The target is the bromodomain of chromatin structure-remodeling complex subunit rsc1 from Schizosaccharomyces pombe.

Target sequence: KPLSSLEARAKVIMRQVRRYRDGSGRQLFAPFERLPDPRMFPEYYQAIEQPMALEVIQKKLSKHRYETIEQFVDDFNLMFDNAKSFNDPSSQVYRDADFLKNYLADVLRLE

Starting nanobody, numbered sequentially rather than by an antibody scheme: EVQLVESGGGVVQPGRSLRLSCAASGFTFRSSEMHWVRQAPGKGLEWIGYILVLDNTSYNPSLKSLVTISRDDSTNTLYLQMNSLRAEDTAIYYCAKQDDDSDNDPPSGDFDYWGKGTLVTVSS

Backbone model:
């Protein structure tokens, strides 16, 4: 059953990355859950061509919009790359995005 | 299908340590998150913590200093190390797992698979 198997696999991967906590207990993924409020951060939408956040990925999963696991992974990486593009390299959000991108790669190798 | 079997419970004196085991089968253990939960007599379920792939752990803040979760992917075994045990740690201890396609967001969500539990009694 290719579609339900893909979605189950994607959900397992998503949970590993989403739930990651560092040694202090901080959940690095928290800023990536929802898109920035356009009224508060209009500059974000001027700079970022393809906004992406977990809420968008989850909606695409529920609507069966991913045909391959690679498409799902591409959206995850887009989300992190957007954060690295928009935020200063010395910021926590940039550093967390960089870490989580590498963590995602590590999670994918387990499969 | 999915089977979880806890062991290592028993009677232990206050202040001592105890390690519980959970033997897992029927799924790909190394790529799954696992949880420990306990239930004291007459009380509700209390989530202890989880371990993700690559040994990333998170704990109930009230228990964080007392417990350590680990896993051995070569033997499909989950462990709970408990230190400085007290009478209030008397409980049935369960390992638990969510279904792969679960939308629940632990620690407060229901688990889809449970072991039968192992009883730990902390008593002088």
């Amino acid at each position: 059953k290719p579609l339900s198997s893909l979605e189950a696999r994607a959900k397992v991967i998503m949970r590993q990355v989403r739930r990651y906590r560092d040694g202090s207990g901080r959940q690095l993924f928290a800023p990536f859950e929802r898109l920035p409020d356009p009224r508060m951060f209009p500059e974000y939408y001027q700079a970022i061509e393809q906004p992406m956040a977990l809420e968008v990925i989850q909606k695409k999963l529920s609507k069966h919009r991913y045909e391959t696991i690679e498409q799902f992974v591409d959206d995850f990486n887009l989300m992190f790359d957007n954060a690295k593009s928009f935020n200063d390299p010395s910021s926590q959000v940039y550093r967390d995005a960089d870490f989580l991108k590498n963590y995602l790669a590590d999670v994918l190798r387990l499969e | 299908e999915v089977q979880l079997v806890e062991s290592g419970g028993g009677v232990v004196q206050p202040g001592r340590s105890l390690r519980l085991s959970c033997a897992a089968s029927g799924f790909t253990f190394r790529s799954s998150e696992m949880h420990w939960v306990r239930q004291a007599p007459g009380k509700g379920l209390e989530w202890i913590g989880y371990i993700l792939v690559l040994d990333n752990t998170s704990y109930n803040p009230s228990l964080k200093s007392l417990v350590t979760i680990s896993r051995d992917d070569s033997t499909n075994t989950l462990y709970l190390q408990m230190n400085s045990l007290r009478a209030e740690d008397t409980a049935i201890y369960y390992c638990a797992k969510q279904d792969d396609d679960s939308d629940n967001d632990p620690p407060s969500g229901d688990f889809d698979y449970w072991g039968k539990g192992t009883l730990v009694t902390v008593s002088s």

All structures and binding outcomes here are computed predictions, not laboratory measurements.

What happens with tryptophan in place of the binder's Tyr50 and glycine in place of Asn56? These CDR2 residues hydrogen-bond to the target's backbone at Arg19 and Arg21 respectively, and Asn56 also rests against target Tyr20.

The pair brings a large predicted loss. No reliable complex emerges, and this round cannot separate the effects of the two substitutions.

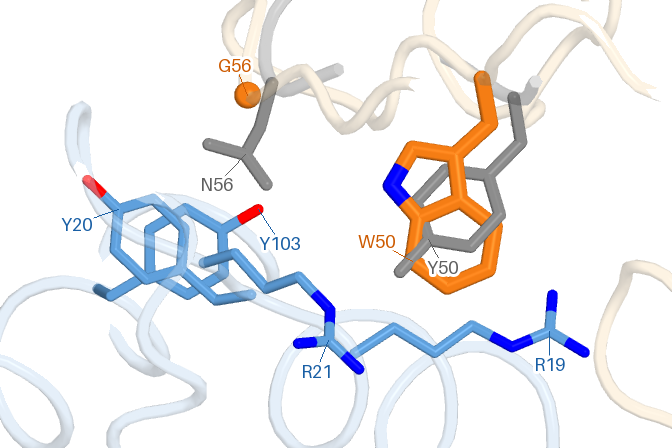
Trp50 and Gly56 near target Arg19, Tyr20, Arg21 and Tyr103, with old side chains gray, new ones orange and target residues blue. In every panel, a dashed line is a polar contact in that particular model; the description keeps to bonds found in a majority of the models.

In CDR3, Asp105 forms a salt bridge with the target's Arg18. How does tyrosine fare in its place?

This variant is a far poorer predicted binder, with no dependable placement on the target. Removing a negative charge beside an arginine-rich surface is a plausible cause.

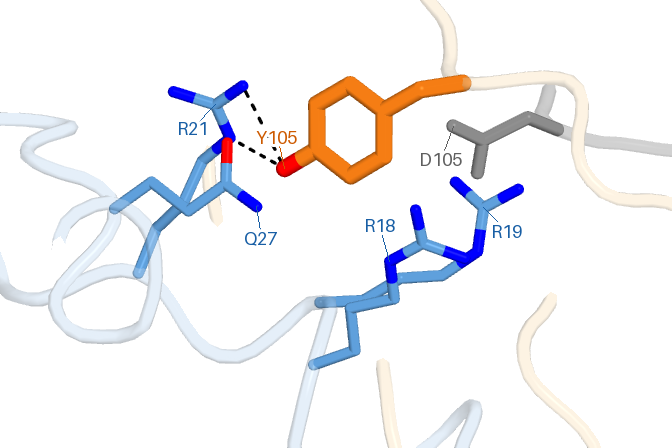
Tyrosine in place of Asp105, with target Arg18, Arg19, Arg21 and Gln27.

What about leucine in place of Ser31, a CDR1 residue that only grazes the target's Val12 and Gln16?

The result is a predicted gain and becomes the best design so far. Leu31 lies against target Leu110 and hydrogen-bonds through its backbone to Gln16. The binder's Arg30 also gains a bond to Leu110's backbone, though some hydrogen bonds elsewhere disappear. Leucine probably helps by covering nonpolar surface that serine cannot reach.

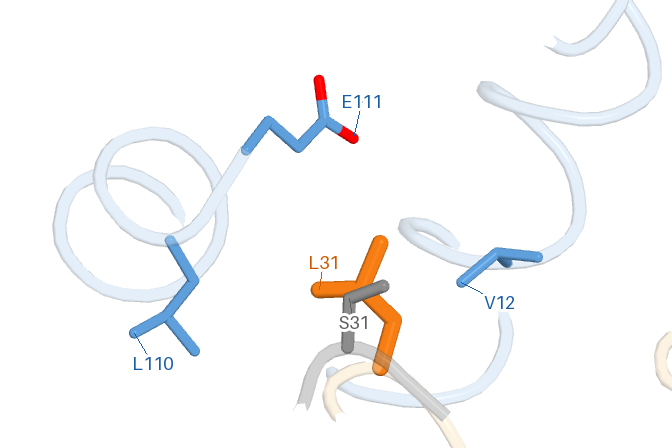
Leucine in place of Ser31, with target Val12, Leu110 and Glu111.

With Leu31 retained, what does tryptophan in place of Tyr50 do alone, given the tyrosine's hydrogen bond to the backbone of target Arg19?

Predicted binding is about the same, and Tyr50 stays. Tryptophan leans on Arg19, perhaps making up for the bond with a broad ring contact. This suggests that the first round's loss came from Gly56 or the combination, although that design also lacked Leu31.

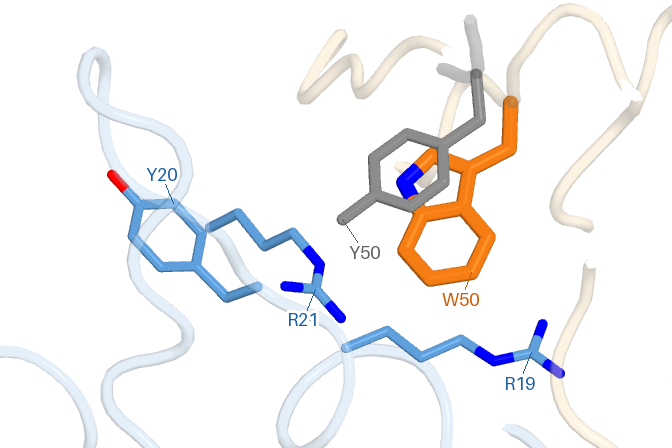
Tryptophan in place of Tyr50, with target Arg19, Tyr20 and Arg21.

Suppose alanine goes in place of that same Tyr50, with threonine in place of CDR1's Ser32, which brushes target Gln16. What follows?

The design is expected to be a much weaker binder. Neither new residue keeps in touch with the target, and the binder's Glu33 loses its salt bridge to target Arg15. Since tryptophan is tolerated, position 50 may need a large ring, but Thr32 could share the blame.

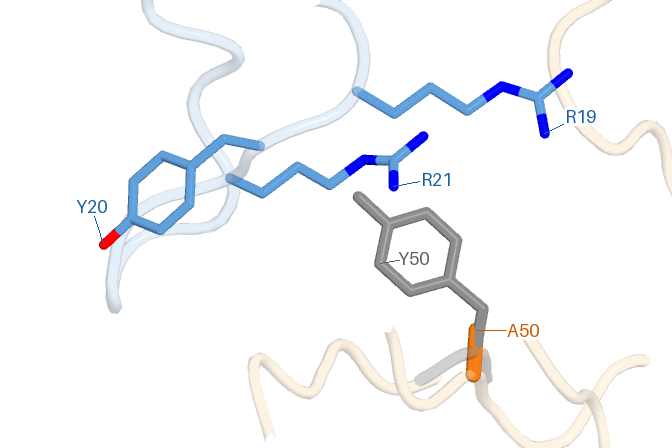
Alanine in place of Tyr50, with target Arg19, Tyr20 and Arg21.

In CDR3, Asn104 hydrogen-bonds through its backbone to target Arg19, while Asp105 now makes salt bridges with Arg19 and Arg21. What comes of arginine in place of Asn104 and glutamate in place of Asp105?

Together they make a better predicted binder, and both are carried forward. Those contacts persist, and the binder's Pro106 now settles against Arg19. The loop may fit more closely while keeping its acid, but neither substitution can be credited alone.

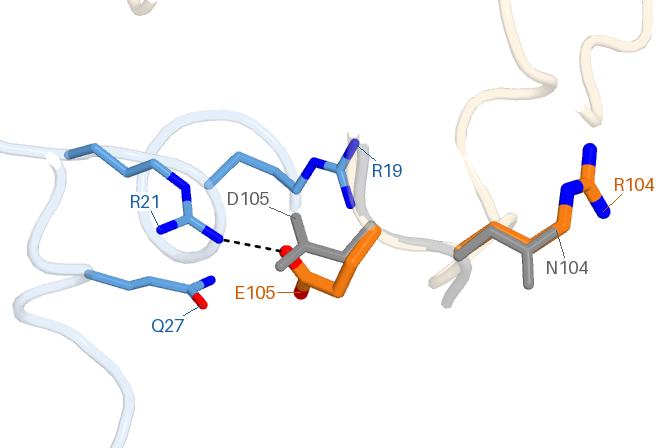
Arg104 and Glu105 replacing asparagine and aspartate, with target Arg19, Arg21 and Gln27.

How does the loop respond to tryptophan in place of Ser102, whose backbone bonds to target Arg15, plus histidine in place of Glu105, the partner of target Arg19 and Arg21?

A large predicted loss follows. Trp102 reaches the target's Lys11, Met14 and Gln58, but His105 has no lasting partner, and the binder's Asp100 and Arg104 lose their backbone bonds to the target. The missing acid may matter, as with tyrosine at 105, and the bulky ring may also displace the loop.

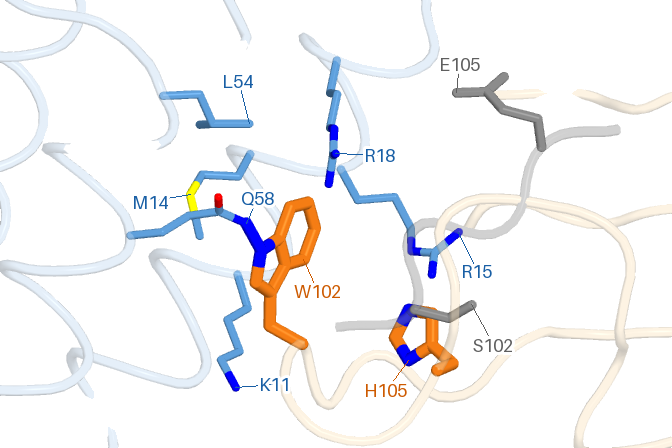
Trp102 and His105 with target Lys11, Met14, Arg15, Arg18, Leu54 and Gln58, the old binder overlaid on the new pose.

Asp55 in CDR2 makes no consistent contact with the target. What is the effect of glycine in its place?

The variant is expected to be a stronger binder, so Gly55 joins the best design so far. Glycine makes no consistent contact either, but the binder's Leu54, Tyr50 and Glu33 gain contacts with target Val107, Arg19 and Gln16 respectively, while some others lapse. The benefit is presumably indirect, through a freer backbone or the removal of a charge.

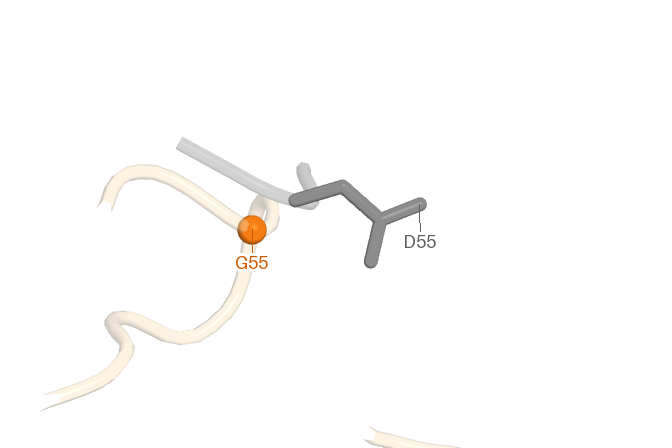
Glycine in place of Asp55, with no target residue near enough to draw.

Nearby, Leu52 sits against the target's Gln16 and Arg19. What does proline do in its place?

It gives a far poorer predicted binder. Pro52 loses those contacts and the binder shifts, with CDR1 letting go of target Leu110. Proline restricts the backbone and lacks leucine's reach, and either could disturb the fit.

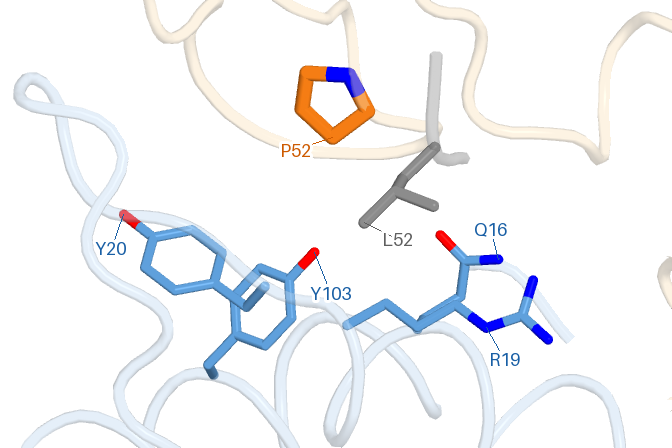
Proline in place of Leu52, with target Gln16, Arg19, Tyr20 and Tyr103.

What about phenylalanine in place of CDR3's Asp101, which touches target Ala8 and bonds through its backbone to Lys11?

This is a predicted loss, even though Phe101 keeps both contacts and adds the target's Ser4 and Glu7. The contacts do not explain the result, though an acid may be useful near the positive Lys11.

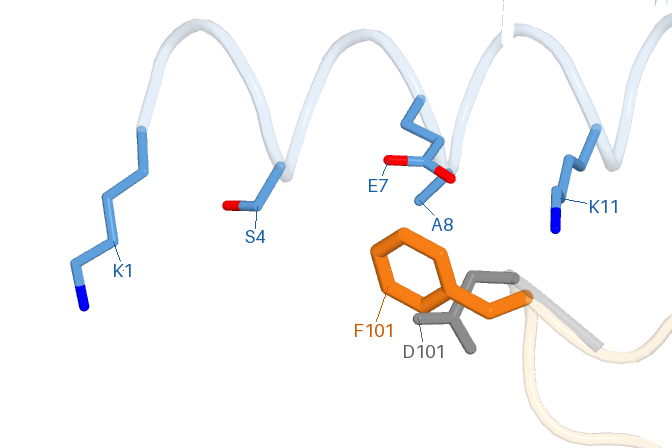
Phenylalanine in place of Asp101, with target Lys1, Ser4, Glu7, Ala8 and Lys11.

CDR2's Leu54 nestles against Tyr103, Asp106, Val107 and Leu110 on a target helix. How does glutamine do in its place?

A much weaker binder is expected. Of those partners, Gln54 keeps only Leu110. Its polar amide probably suits this largely nonpolar patch poorly.

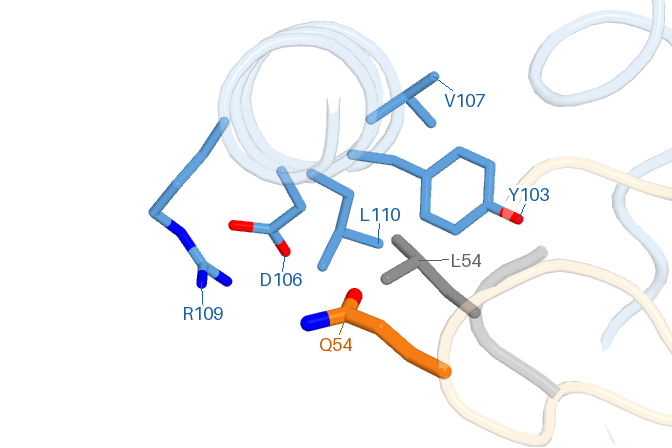
Glutamine in place of Leu54, with target Tyr103, Asp106, Val107, Arg109 and Leu110.

Glu33 in CDR1 forms salt bridges with target Arg15 and Arg19 and a hydrogen bond with Gln16. What if tryptophan takes its place?

The predicted loss is large, and the binder's position becomes uncertain. Tryptophan cannot supply the negative charge that pairs with these arginines, and its bulk may crowd them.

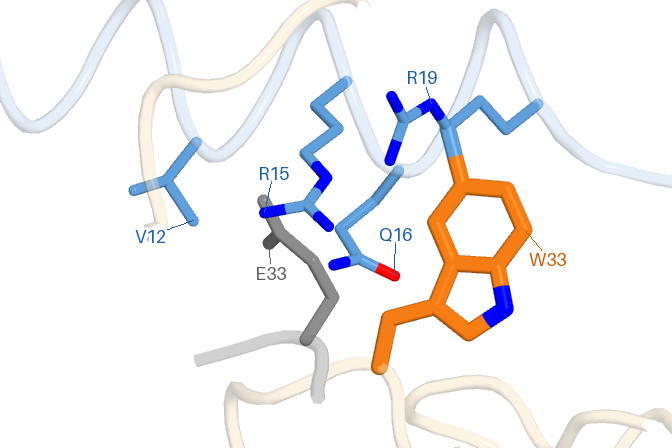
Tryptophan in place of Glu33, with target Val12, Arg15, Gln16 and Arg19.

What results from tyrosine in place of Arg30, the CDR1 residue that hydrogen-bonds to the backbone of target Leu110?

The design is a poorer predicted binder. Tyr30 only skims Leu110, and the binder's Gln98 and Asp101 lose some packing. Arginine's long, flexible side chain probably reaches the backbone more easily than a rigid ring can.

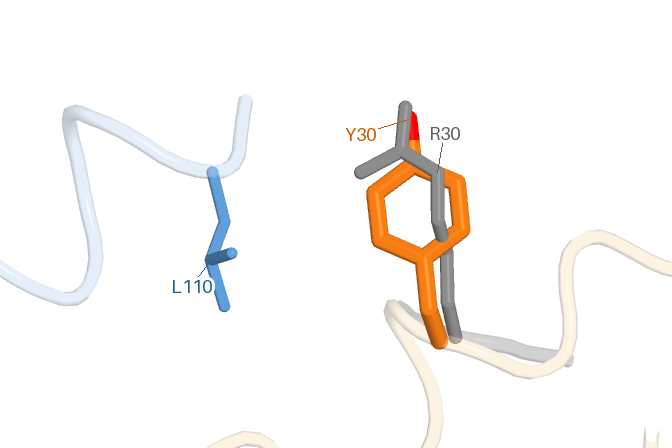
Tyrosine in place of Arg30, with target Leu110.

In CDR3, Gln98 rests on target Arg15 and hydrogen-bonds to Arg19, which also bonds to the backbone of the binder's Arg104. What happens with tryptophan in place of both Gln98 and Arg104?

This round ends in a large predicted loss. Trp98 lies on Arg19 without the hydrogen bond, Trp104 hardly meets target Arg15 and Arg18, and the binder's Glu33 loses its salt bridge to Arg15. Either ring, or both, may disrupt the polar network.

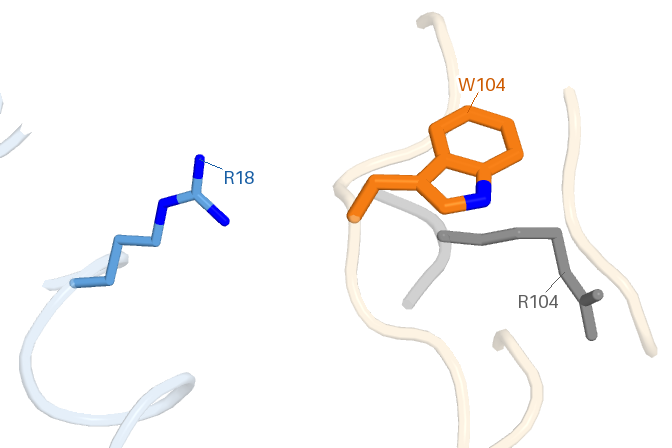
Tryptophan in place of Arg104, with target Arg18.

How does phenylalanine in place of Leu54 suit the patch formed by target Tyr103, Asp106, Val107 and Leu110?

It is expected to make a weaker binder. Phe54 touches the same residues, while hydrogen bonds rearrange at the binder's Leu31, Glu33 and Asn56. The contacts offer no clear cause, but a flat ring may fit less well than a branched chain.

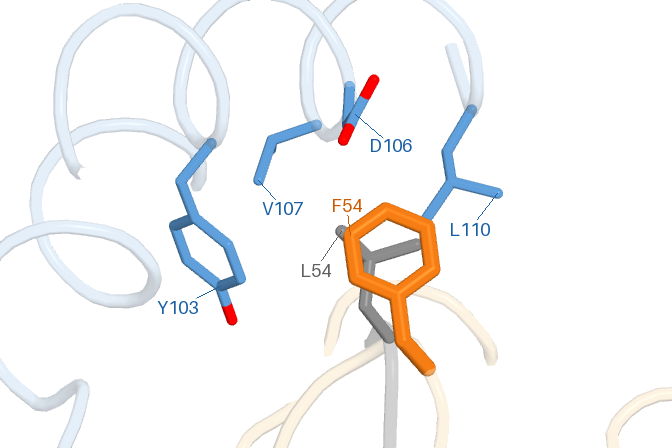
Phenylalanine in place of Leu54, with target Tyr103, Asp106, Val107 and Leu110.

CDR1 holds target Leu110 through Arg30's hydrogen bond and Leu31's nonpolar contact. What comes of phenylalanine in place of Arg30 and isoleucine in place of Leu31?

The combination is a far poorer predicted binder. Phe30 touches Leu110 without the bond, while Ile31 moves to target Val12 and bonds through its backbone to Gln16. The altered hold on Leu110 may be responsible, though the two effects cannot be separated.

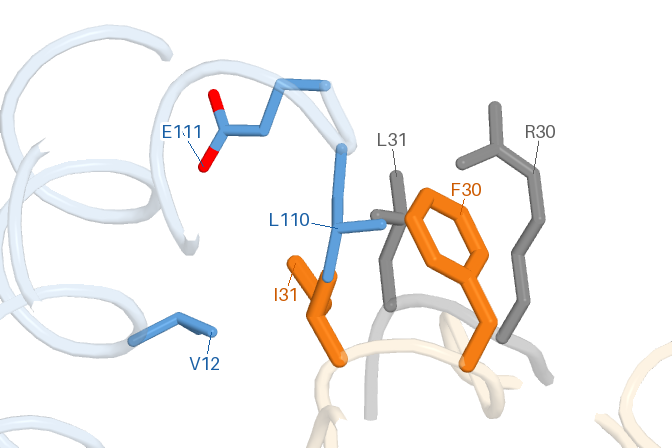
Phe30 and Ile31 replacing arginine and leucine, with target Val12, Leu110 and Glu111.

Consider aspartate in place of Leu54, on the target patch around Val107, with tryptophan in place of Gln98, beside target Arg15 and Arg19. How does this design compare?

It is expected to be a much weaker binder, and no trustworthy complex is found. A charge on the nonpolar patch, near target Asp106, is probably unfavorable, but Trp98 may contribute too.

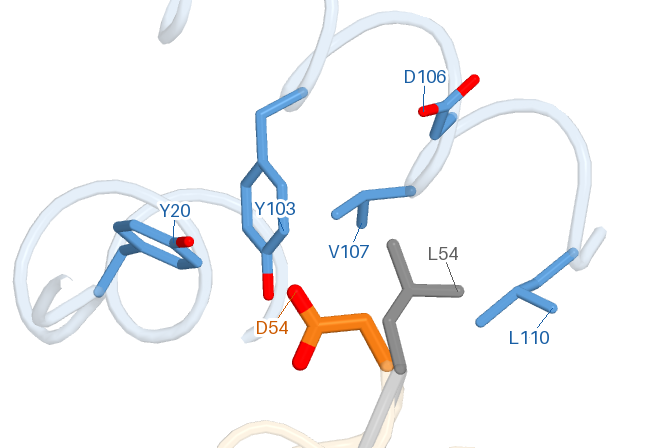
Aspartate in place of Leu54, overlaid on the earlier design's pose, with target Tyr20, Tyr103, Asp106, Val107 and Leu110.

What does valine do in place of Leu54, where leucine spans target Tyr103, Asp106, Val107 and Leu110?

It causes a large predicted loss. Val54 keeps the other partners but misses Leu110, as does the binder's Leu31. Alongside glutamine and phenylalanine, this suggests that the site favors leucine's length and shape as well as its nonpolar character.

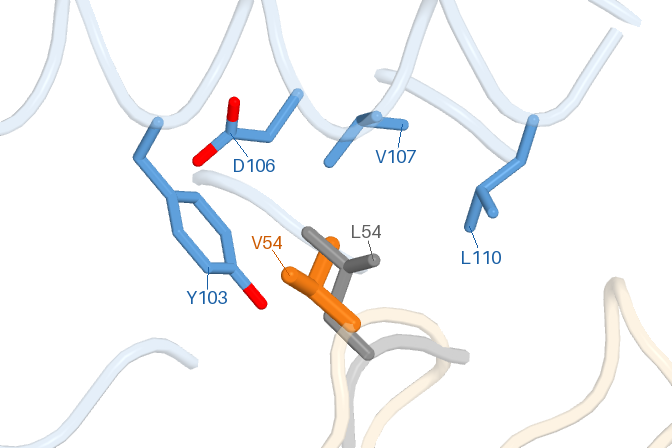
Valine in place of Leu54, with target Tyr103, Asp106, Val107 and Leu110.

The best design overall carries Leu31, Gly55, Arg104 and Glu105. It is a far better predicted binder than the starting nanobody, and its interface is modelled with confidence.

Its sequence: EVQLVESGGGVVQPGRSLRLSCAASGFTFRLSEMHWVRQAPGKGLEWIGYILVLGNTSYNPSLKSLVTISRDDSTNTLYLQMNSLRAEDTAIYYCAKQDDDSDREPPSGDFDYWGKGTLVTVSS

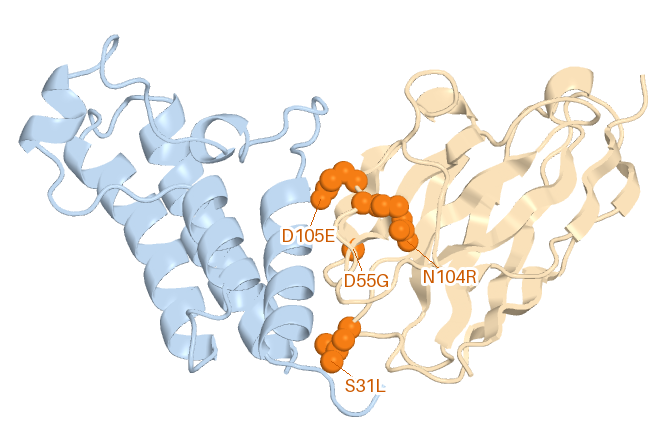
The whole final complex, with the target pale blue, the binder pale orange and side chains that differ from the start as orange spheres.

The predictions favor a binder that serves two kinds of surface on this target. The basic stretch of Lys11, Arg15, Arg18 and Arg19 calls for acidic and polar partners. The binder's Glu33 pairs with Arg15 and Arg19, Asp103 with Lys11, and Glu105, in the final model, with Arg18 and Arg19. Gln98 and the CDR3 backbone add hydrogen bonds. The target's more nonpolar patch of Tyr103, Val107 and Leu110 favors leucines at binder positions 31 and 54, with Arg30 bonding to the backbone beside them. In CDR2, the predictions also support an aromatic ring at 50, leucine at 52, glycine at 55 and, less certainly, asparagine at 56.

They argue against removing the acids at 33, 101 and 105, putting proline at 52, or making position 54 shorter, bulkier or polar. Aromatic substitutions in CDR1 and CDR3, alone or paired, consistently accompany predicted losses, even where the new ring touches more of the target.